Student: How does a binder cover a patch of greasy strands when acidic side chains and polar loops crowd its edges? That is the problem posed by this site on cell shape determination protein CcmA, from unclassified Euryarchaeota.

The target, possibly a single domain: MKPHRDDIKLINDEFIIEQKSTIYYGILSPKNLYIKRGCTINGDVICEKKVYIENDNIIHGDVLSQGSSVVCSGTRIEGCLVSGVSIKVFDNVFVEGDILADGDISIGSVTAKRIEAMGDITITGEIKTKNIKAGGRIVSK

The starting nanobody: QVQLVESGGGLVQAGGSLRLSCAASGFTVSSHRMAWYRQAPGKEREWVAAILAVGDYIKYADSVKGRFTISRDNAKNTVYLQMNSLKPEDTAVYYCYVYLGESYWGQGTQVTVSA

Predicted structure:
């Protein structure tokens, strides 16, 4: 990872992308990564650990985490959202590609091409997808 | 006790091929996302490739796309990295990686590509 001086901070052994930042390349993070509200990331986000993406971000690529991912409302991902553990997606999230997790997926209202988990999928909002598949249970509330 | 053991590294001339293996124990590779990383002397660790347990998702770093292939053999609980068209800049220690609530790394296997 190659942080921009003012837009990226290291706090408590976690990288933080400051709100309303524009990152002109992808991010490769060896630590937990927090992307604050309203950023534009012009590449892939690849993280060795956990990724937390606050509201209203635009990511022009994939989000790929080895750990769990959380994606808050209003965020647009123009690739796939992929986790080696679990994924939590809030309401009004757009993923142009697939949402894939090796563990569980919990989603509010989301658009995605395919949603697939090895574990359970819990749905609490309206989803728009061509395919949904779980290794465990699919539960709609 | 999670353990990852890499093998298959060595010295090869540019344009050659090597296949790295990562034998896993303490968990099943079929159920988890696995990745390869590499680190050249004096450089930061670099992500190389990942393979997800679910779906058919595979992703490569741009620097190796089209030359390297990640795969797994679930019966052997092993992940592979087939490296073709090797270049001197591919010289590095290659590490297998998994995240199971915390990070686990193998000890690494050295790949040296001579001009």
């Amino acid at each position: 990872m190659k942080p921009h001086r003012d837009d990226i901070k290291l706090i408590n052994d976690e990288f933080i992308i400051e709100q309303k930042s524009t990152i002109y390349y992808g991010i490769l993070s060896p630590k937990n990564l927090y992307i604050k509200r309203g950023c534009t990331i012009n590449g892939d986000v690849i993280c060795e650990k956990k990724v937390y993406i606050e509201n209203d971000n635009i990511i022009h690529g994939d989000v790929l985490s080895q750990g769990s991912s959380v994606v808050c409302s209003g965020t647009r991902i123009e690739g796939c959202l992929v986790s080696g553990v679990s994924i939590k997606v809030f309401d009004n999230v757009f993923v142009e590609g697939d949402i894939l997790a090796d563990g569980d997926i919990s989603i509010g209202s989301v658009t995605a091409k395919r949603i697939e988990a090895m574990g359970d999928i819990t749905i609490t909002g309206e989803i728009k997808t061509k395919n949904i598949k779980a290794g465990g249970r699919i539960v709609s509330k | 006790q999670v353990q990852l053991v890499e093998s298959g590294g060595g010295l090869v001339q540019a344009g050659g091929s090597l296949r790295l293996s990562c034998a896993a124990s303490g968990f099943t590779v079929s159920s988890h996302r696995m990745a390869w990383y590499r680190q050249a002397p004096g450089k930061e660790r670099e992500w190389v490739a990942a393979i997800l347990a679910v779906g058919d998702y595979i992703k490569y770093a741009d620097s190796v796309k089209g030359r390297f292939t990640i795969s797994r053999d679930n019966a052997k609980n092993t992940v592979y990295l087939q490296m073709n068209s090797l270049k001197p800049e591919d010289t590095a220690v290659y590490y297998c990686y998994v995240y199971l609530g915390e990070s686990y790394w193998g000890q690494g296997t050295q790949v040296t590509v001579s001009a």

Tutor: We can approach it through computed structures and outcomes, which predict binding from a modelled interface and are not measurements. Numbering is sequential along each chain, not by an antibody scheme. Each step alters the best design so far, the template.

Student: What does p.Ala35His do? The binder's Ala35, in CDR1, only grazes target Gln66.

Tutor: It is expected to hurt. No reliable pose emerges, so crowding by the larger ring is only a guess.

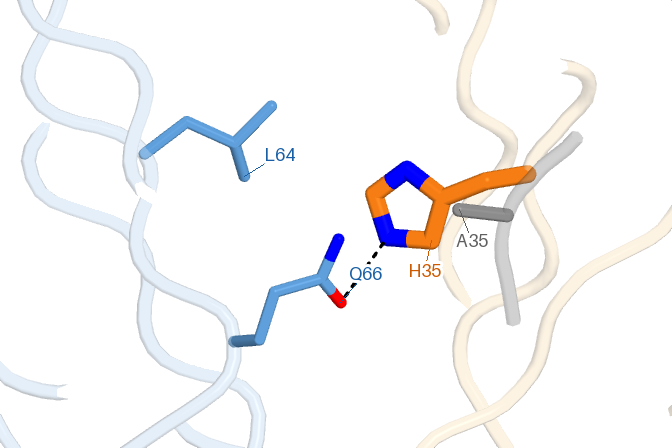
The change p.Ala35His beside target Leu64 and Gln66, with the old side chain gray, the new one orange and target residues blue. Here and below, any dashes link polar atoms that lie close in one sampled model; a bond that most other predictions lack is treated as absent in the text.

Student: And p.Ser31Pro, where the CDR1 serine just brushes target Asp102?

Tutor: Predicted binding is about the same. Proline makes equally faint contact, suggesting a peripheral position. Serine stays.

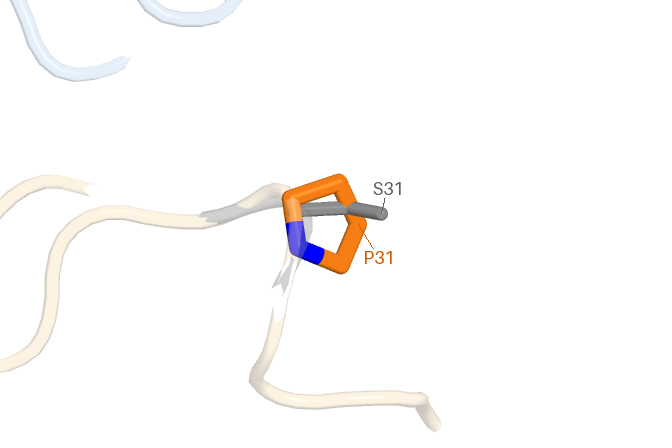
The change p.Ser31Pro, with no target residue near enough to draw.

Student: In CDR2, Asp56 has no lasting contact with the target. What about p.Asp56Tyr?

Tutor: That is a predicted loss. The variant has no dependable pose, and the contacts don't explain why.

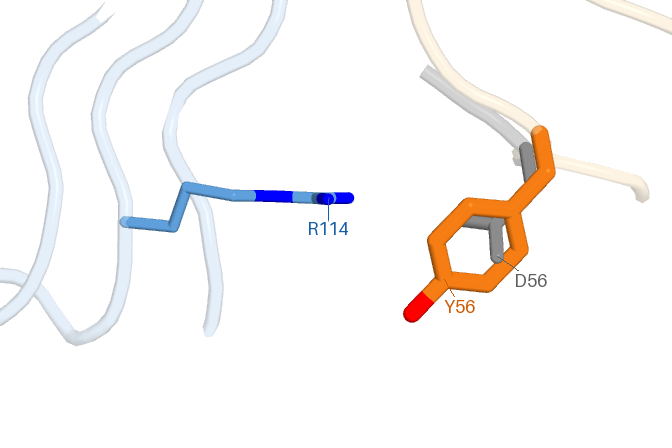
The change p.Asp56Tyr near target Arg114.

Student: Next door, p.Gly55Thr replaces a glycine that skims target Arg114 and Glu116.

Tutor: It is predicted to diminish binding, and the pose is uncertain. Perhaps the loop needs a backbone shape that glycine adopts easily and branched threonine resists.

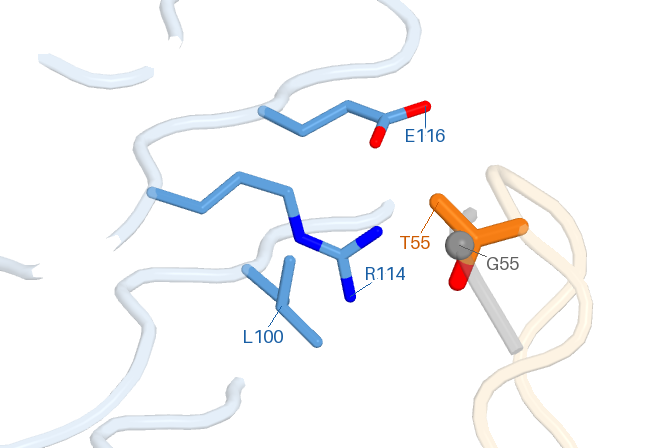
The change p.Gly55Thr with target Leu100, Arg114 and Glu116.

Student: How does p.Tyr99Asp fare? This CDR3 tyrosine rests against target Gln66, Gly67 and Val85.

Tutor: It is expected to hurt. There is no trustworthy pose, but aspartate plausibly sacrifices the ring's broad packing surface while bringing negative charge toward target Glu48.

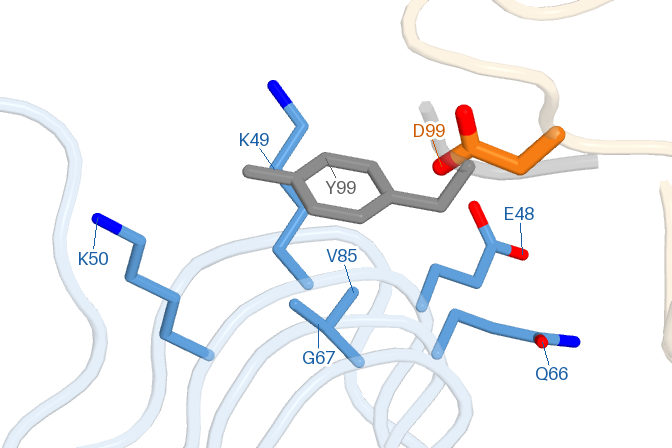
The change p.Tyr99Asp among target Glu48, Lys49, Gln66, Gly67 and Val85.

Student: Tyr57 in CDR2 hydrogen-bonds to target Asp62 and covers Cys80, Val82 and Leu100. What follows from p.Tyr57Ser?

Tutor: A predicted loss, leaving the starting design as the template. The pose is unresolved; serine keeps a hydroxyl but is probably too short to cover that hydrophobic patch.

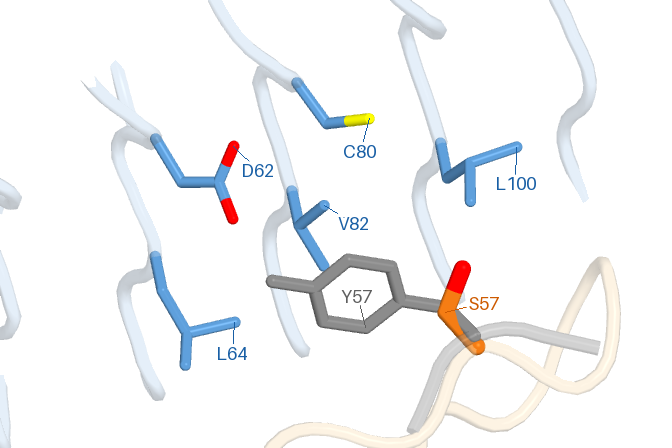
The change p.Tyr57Ser, laid onto the template's pose, with target Asp62, Cys80, Val82 and Leu100.

Student: Suppose p.Tyr57Phe comes together with p.Val54Ala. The CDR2 valine touches target Leu100, Ala101, Glu116, Ala117 and Met118, and makes a backbone hydrogen bond to Asp102.

Tutor: The pair is expected to help, and both enter the template. Ala54 keeps the Asp102 bond and Met118 contact, while binder Gly55 gains a backbone hydrogen bond to Glu116. Phe57 gives up the Asp62 bond but keeps its packing and adds target Leu64. A smaller residue may let the loop settle while the ring covers the greasy patch, though neither change can be credited alone.

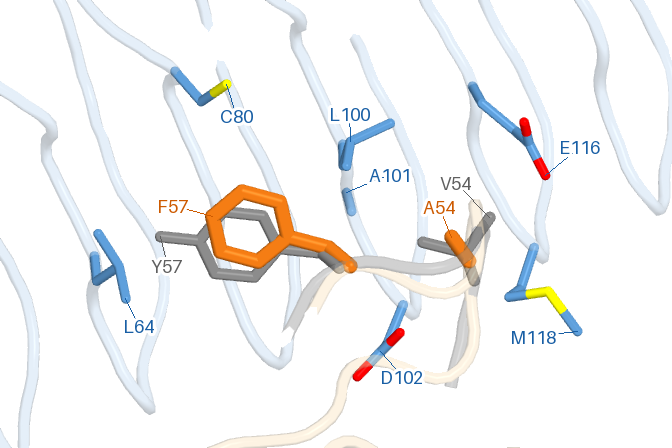
The changes p.Val54Ala and p.Tyr57Phe with target Leu64, Cys80, Leu100, Asp102, Glu116 and Met118.

Student: What about p.Arg33Ile in CDR1? Arginine lies against target Leu64, Gln66 and Gly84, hydrogen-bonds to the Ser65 backbone, and has a backbone bond to Asp102.

Tutor: This is a large predicted gain, and it is carried forward. Isoleucine keeps all of that except the Ser65 bond. Elsewhere, binder Lys59 reaches target Ile46, and binder Tyr99 leaves target Val85. A compact hydrocarbon probably supplies the packing without the cost of burying a flexible, charged side chain.

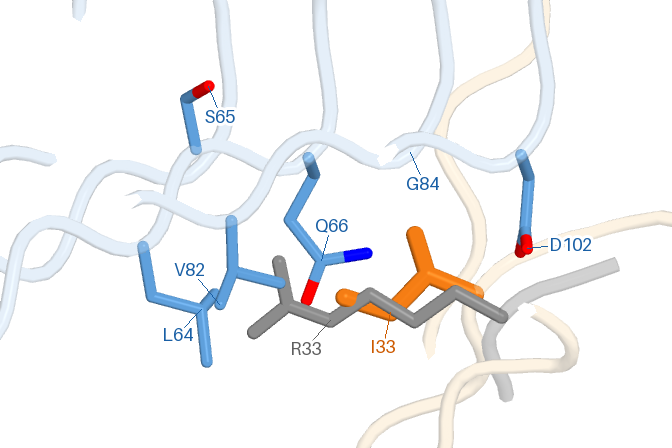
The change p.Arg33Ile with target Leu64, Ser65, Gln66, Gly84 and Asp102.

Student: Now take p.Phe57Leu with p.Tyr97Lys. Phe57 covers target Cys80, Val82 and Leu100; Tyr97, in CDR3, touches target Glu48 and Gln66 and hydrogen-bonds to the Glu48 backbone.

Tutor: Together they are predicted to diminish binding sharply, and no convincing pose remains. Removing both rings may strip away flat packing surfaces, but this step cannot apportion the blame.

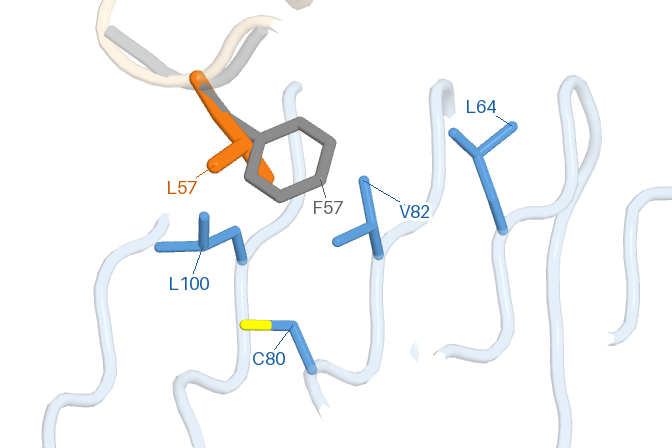
The change p.Phe57Leu, laid onto the template's pose, with target Leu64, Cys80, Val82 and Leu100.

Student: And p.Ala54His with p.Lys59His? Ala54 touches target Ala101 and Met118 and bonds to Asp102. Lys59, in CDR2, forms salt bridges with target Asp44 and Asp62 and lies along Ile46 and Leu64.

Tutor: A large predicted loss. His54 retains only Met118, and His59 hardly reaches Leu64. Binder Ile33, Trp47 and Phe57 also shed some packing, although Tyr37 picks up target Leu28. Histidine, shorter than lysine and mostly neutral, probably serves the acidic pair poorly, and it may be too bulky at 54. Either could dominate.

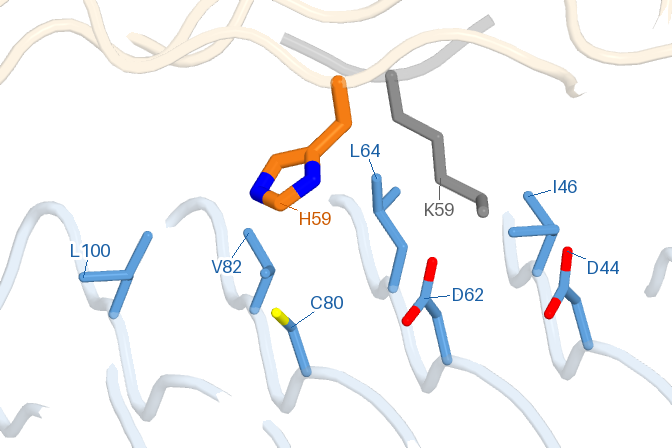
The change p.Lys59His with target Asp44, Ile46, Asp62 and Leu64.

Student: Leu52 in CDR2 sits against target Val82, Leu100 and Asp102. What does p.Leu52Met bring?

Tutor: No real difference in predicted binding, so leucine stays. Methionine keeps those contacts and adds Ala101, apparently an even trade between similarly sized hydrophobic side chains.

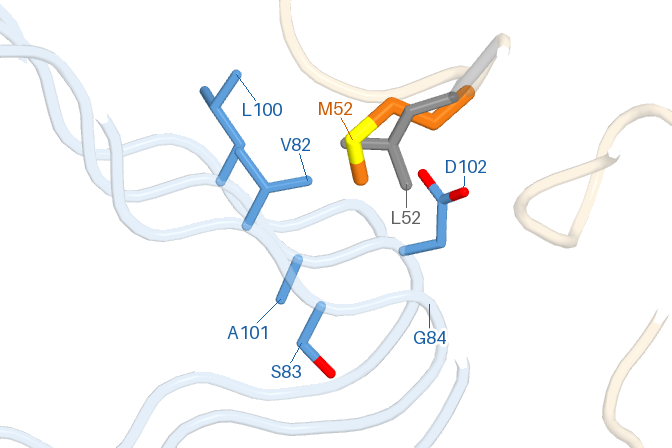
The change p.Leu52Met with target Val82, Leu100, Ala101 and Asp102.

Student: Its neighbour Ala53 touches target Met118 and makes a backbone hydrogen bond to Asp102. How about p.Ala53Asp?

Tutor: The prediction is roughly level, and alanine is kept. Asp53 only grazes those residues. The backbone bond to Asp102 from binder Ile33 passes to His32, while Ile33 gains one to target Gln66 and touches Ser83. These rearrangements may offset what is lost.

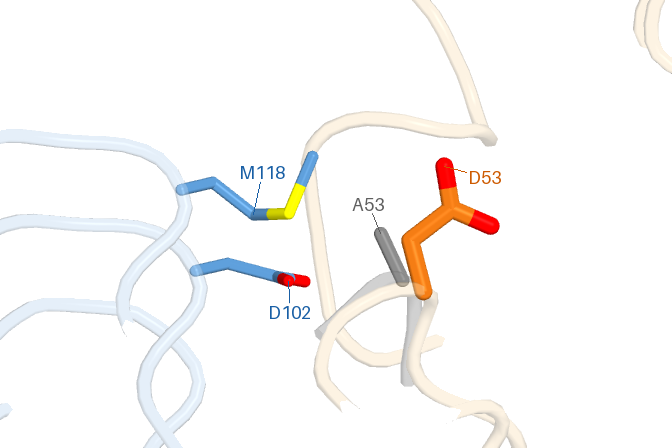
The change p.Ala53Asp beside target Asp102 and Met118.

Student: What of p.Leu52Ala, replacing the leucine that meets target Val82, Leu100 and Asp102?

Tutor: It is predicted to boost binding and joins the template. Alanine itself scarcely reaches Val82 and Asp102. However, binder Ile33 gains a backbone bond to target Gln66 and contact with Ser83, and framework Trp47 takes over target Leu64 from Ile33 and Lys59. Less bulk may let the surrounding residues seat better.

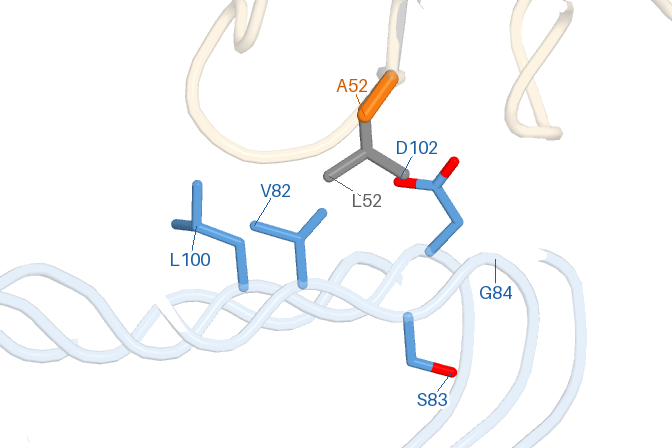
The change p.Leu52Ala with target Val82, Ser83, Leu100 and Asp102.

Student: Ala54 now nestles against target Leu100, Ala101 and Met118, with its backbone bond to Asp102. What happens with p.Ala54Arg?

Tutor: It is expected to hurt badly. Arginine holds only Met118, and binder Gly55 loses the backbone bonds it makes to target Arg114 and Glu116 in the template. Despite the nearby acids, the long side chain probably pries the loop away.

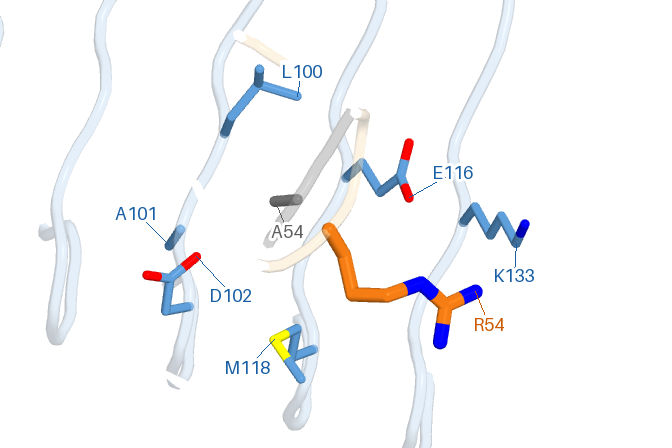
The change p.Ala54Arg with target Leu100, Ala101, Asp102, Glu116 and Met118.

Student: Then consider p.Ala54Leu at that same spot, plus p.Tyr97Arg, where tyrosine meets target Glu48 and Gln66.

Tutor: The predicted loss is large. The pose shifts, and Leu54 lies against target Glu116, Ala117 and Met118 without the Asp102 bond. Arg97 keeps Glu48 but loses Gln66. Binder Phe57 replaces Trp47 on target Leu64, Ile33 loses its Gln66 bond, and framework Arg45 loses its salt bridge to Glu48. Crowding at 54 would fit the histidine and arginine results, though Arg97 may contribute.

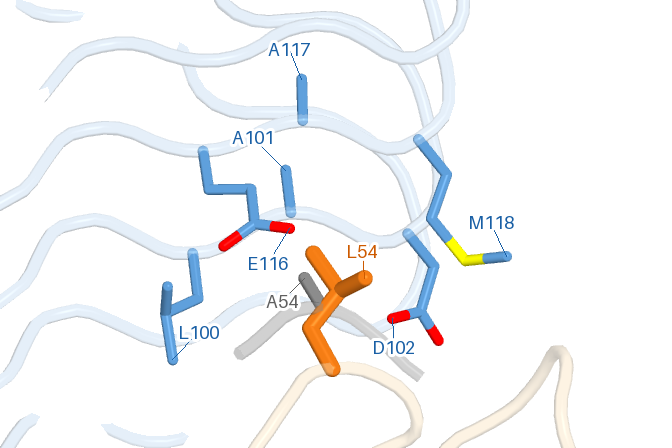
The change p.Ala54Leu with target Asp102, Glu116, Ala117 and Met118.

Student: And p.Tyr97Ser alone, replacing the ring that touches Gln66 and bonds to the Glu48 backbone?

Tutor: Binding is expected to stay much the same, so tyrosine remains. Serine trades Glu48 for hydrogen bonds to target Gln66, and framework Tyr37 bonds there too. Binder Ile33 and Gly55 lose their backbone bonds to Gln66 and Arg114, respectively. One polar network seems to substitute for another.

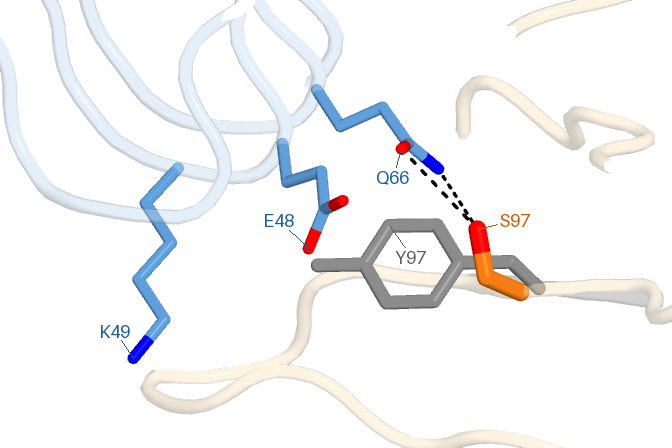
The change p.Tyr97Ser with target Glu48, Lys49 and Gln66.

Student: Where does that leave the template?

Tutor: The best design overall carries p.Arg33Ile, p.Leu52Ala, p.Val54Ala and p.Tyr57Phe. It is predicted to bind far better than the start, with a confidently modelled interface.

Its sequence: QVQLVESGGGLVQAGGSLRLSCAASGFTVSSHIMAWYRQAPGKEREWVAAIAAAGDFIKYADSVKGRFTISRDNAKNTVYLQMNSLKPEDTAVYYCYVYLGESYWGQGTQVTVSA

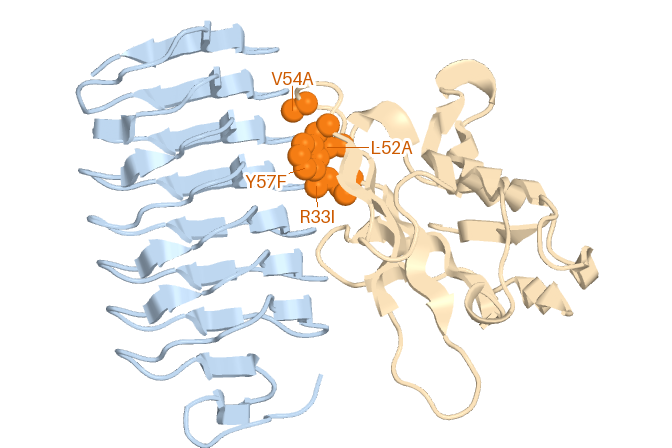
The whole final complex, with the target pale blue, the binder pale orange and side chains that differ from the start as orange spheres.

Student: So what does this target want from a binder?

Tutor: The predictions favor a compact hydrophobic residue at binder position 33, the clearest single gain, and an aromatic ring at 57 over target Cys80, Val82 and Leu100. They favor small residues from 52 to 55, apparently so that the CDR2 backbone can bond to target Asp102, Arg114 and Glu116.

Around that core, they favor keeping Tyr99 against target Gln66 and Gly67, and probably Lys59 between target Asp44 and Asp62. Framework Trp47 covers target Leu28, Ile46 and Leu64, while binder Tyr37, Arg45 and Trp105 surround Glu48, though no step tests these. Binder positions 31, 53 and 97 tolerate proline, aspartate and serine, respectively.

The predictions argue against bulk at 54 above all, and against histidine at 35, threonine at 55 and tyrosine at 56. Positive charge at 97 is suspect, but appears only alongside other changes.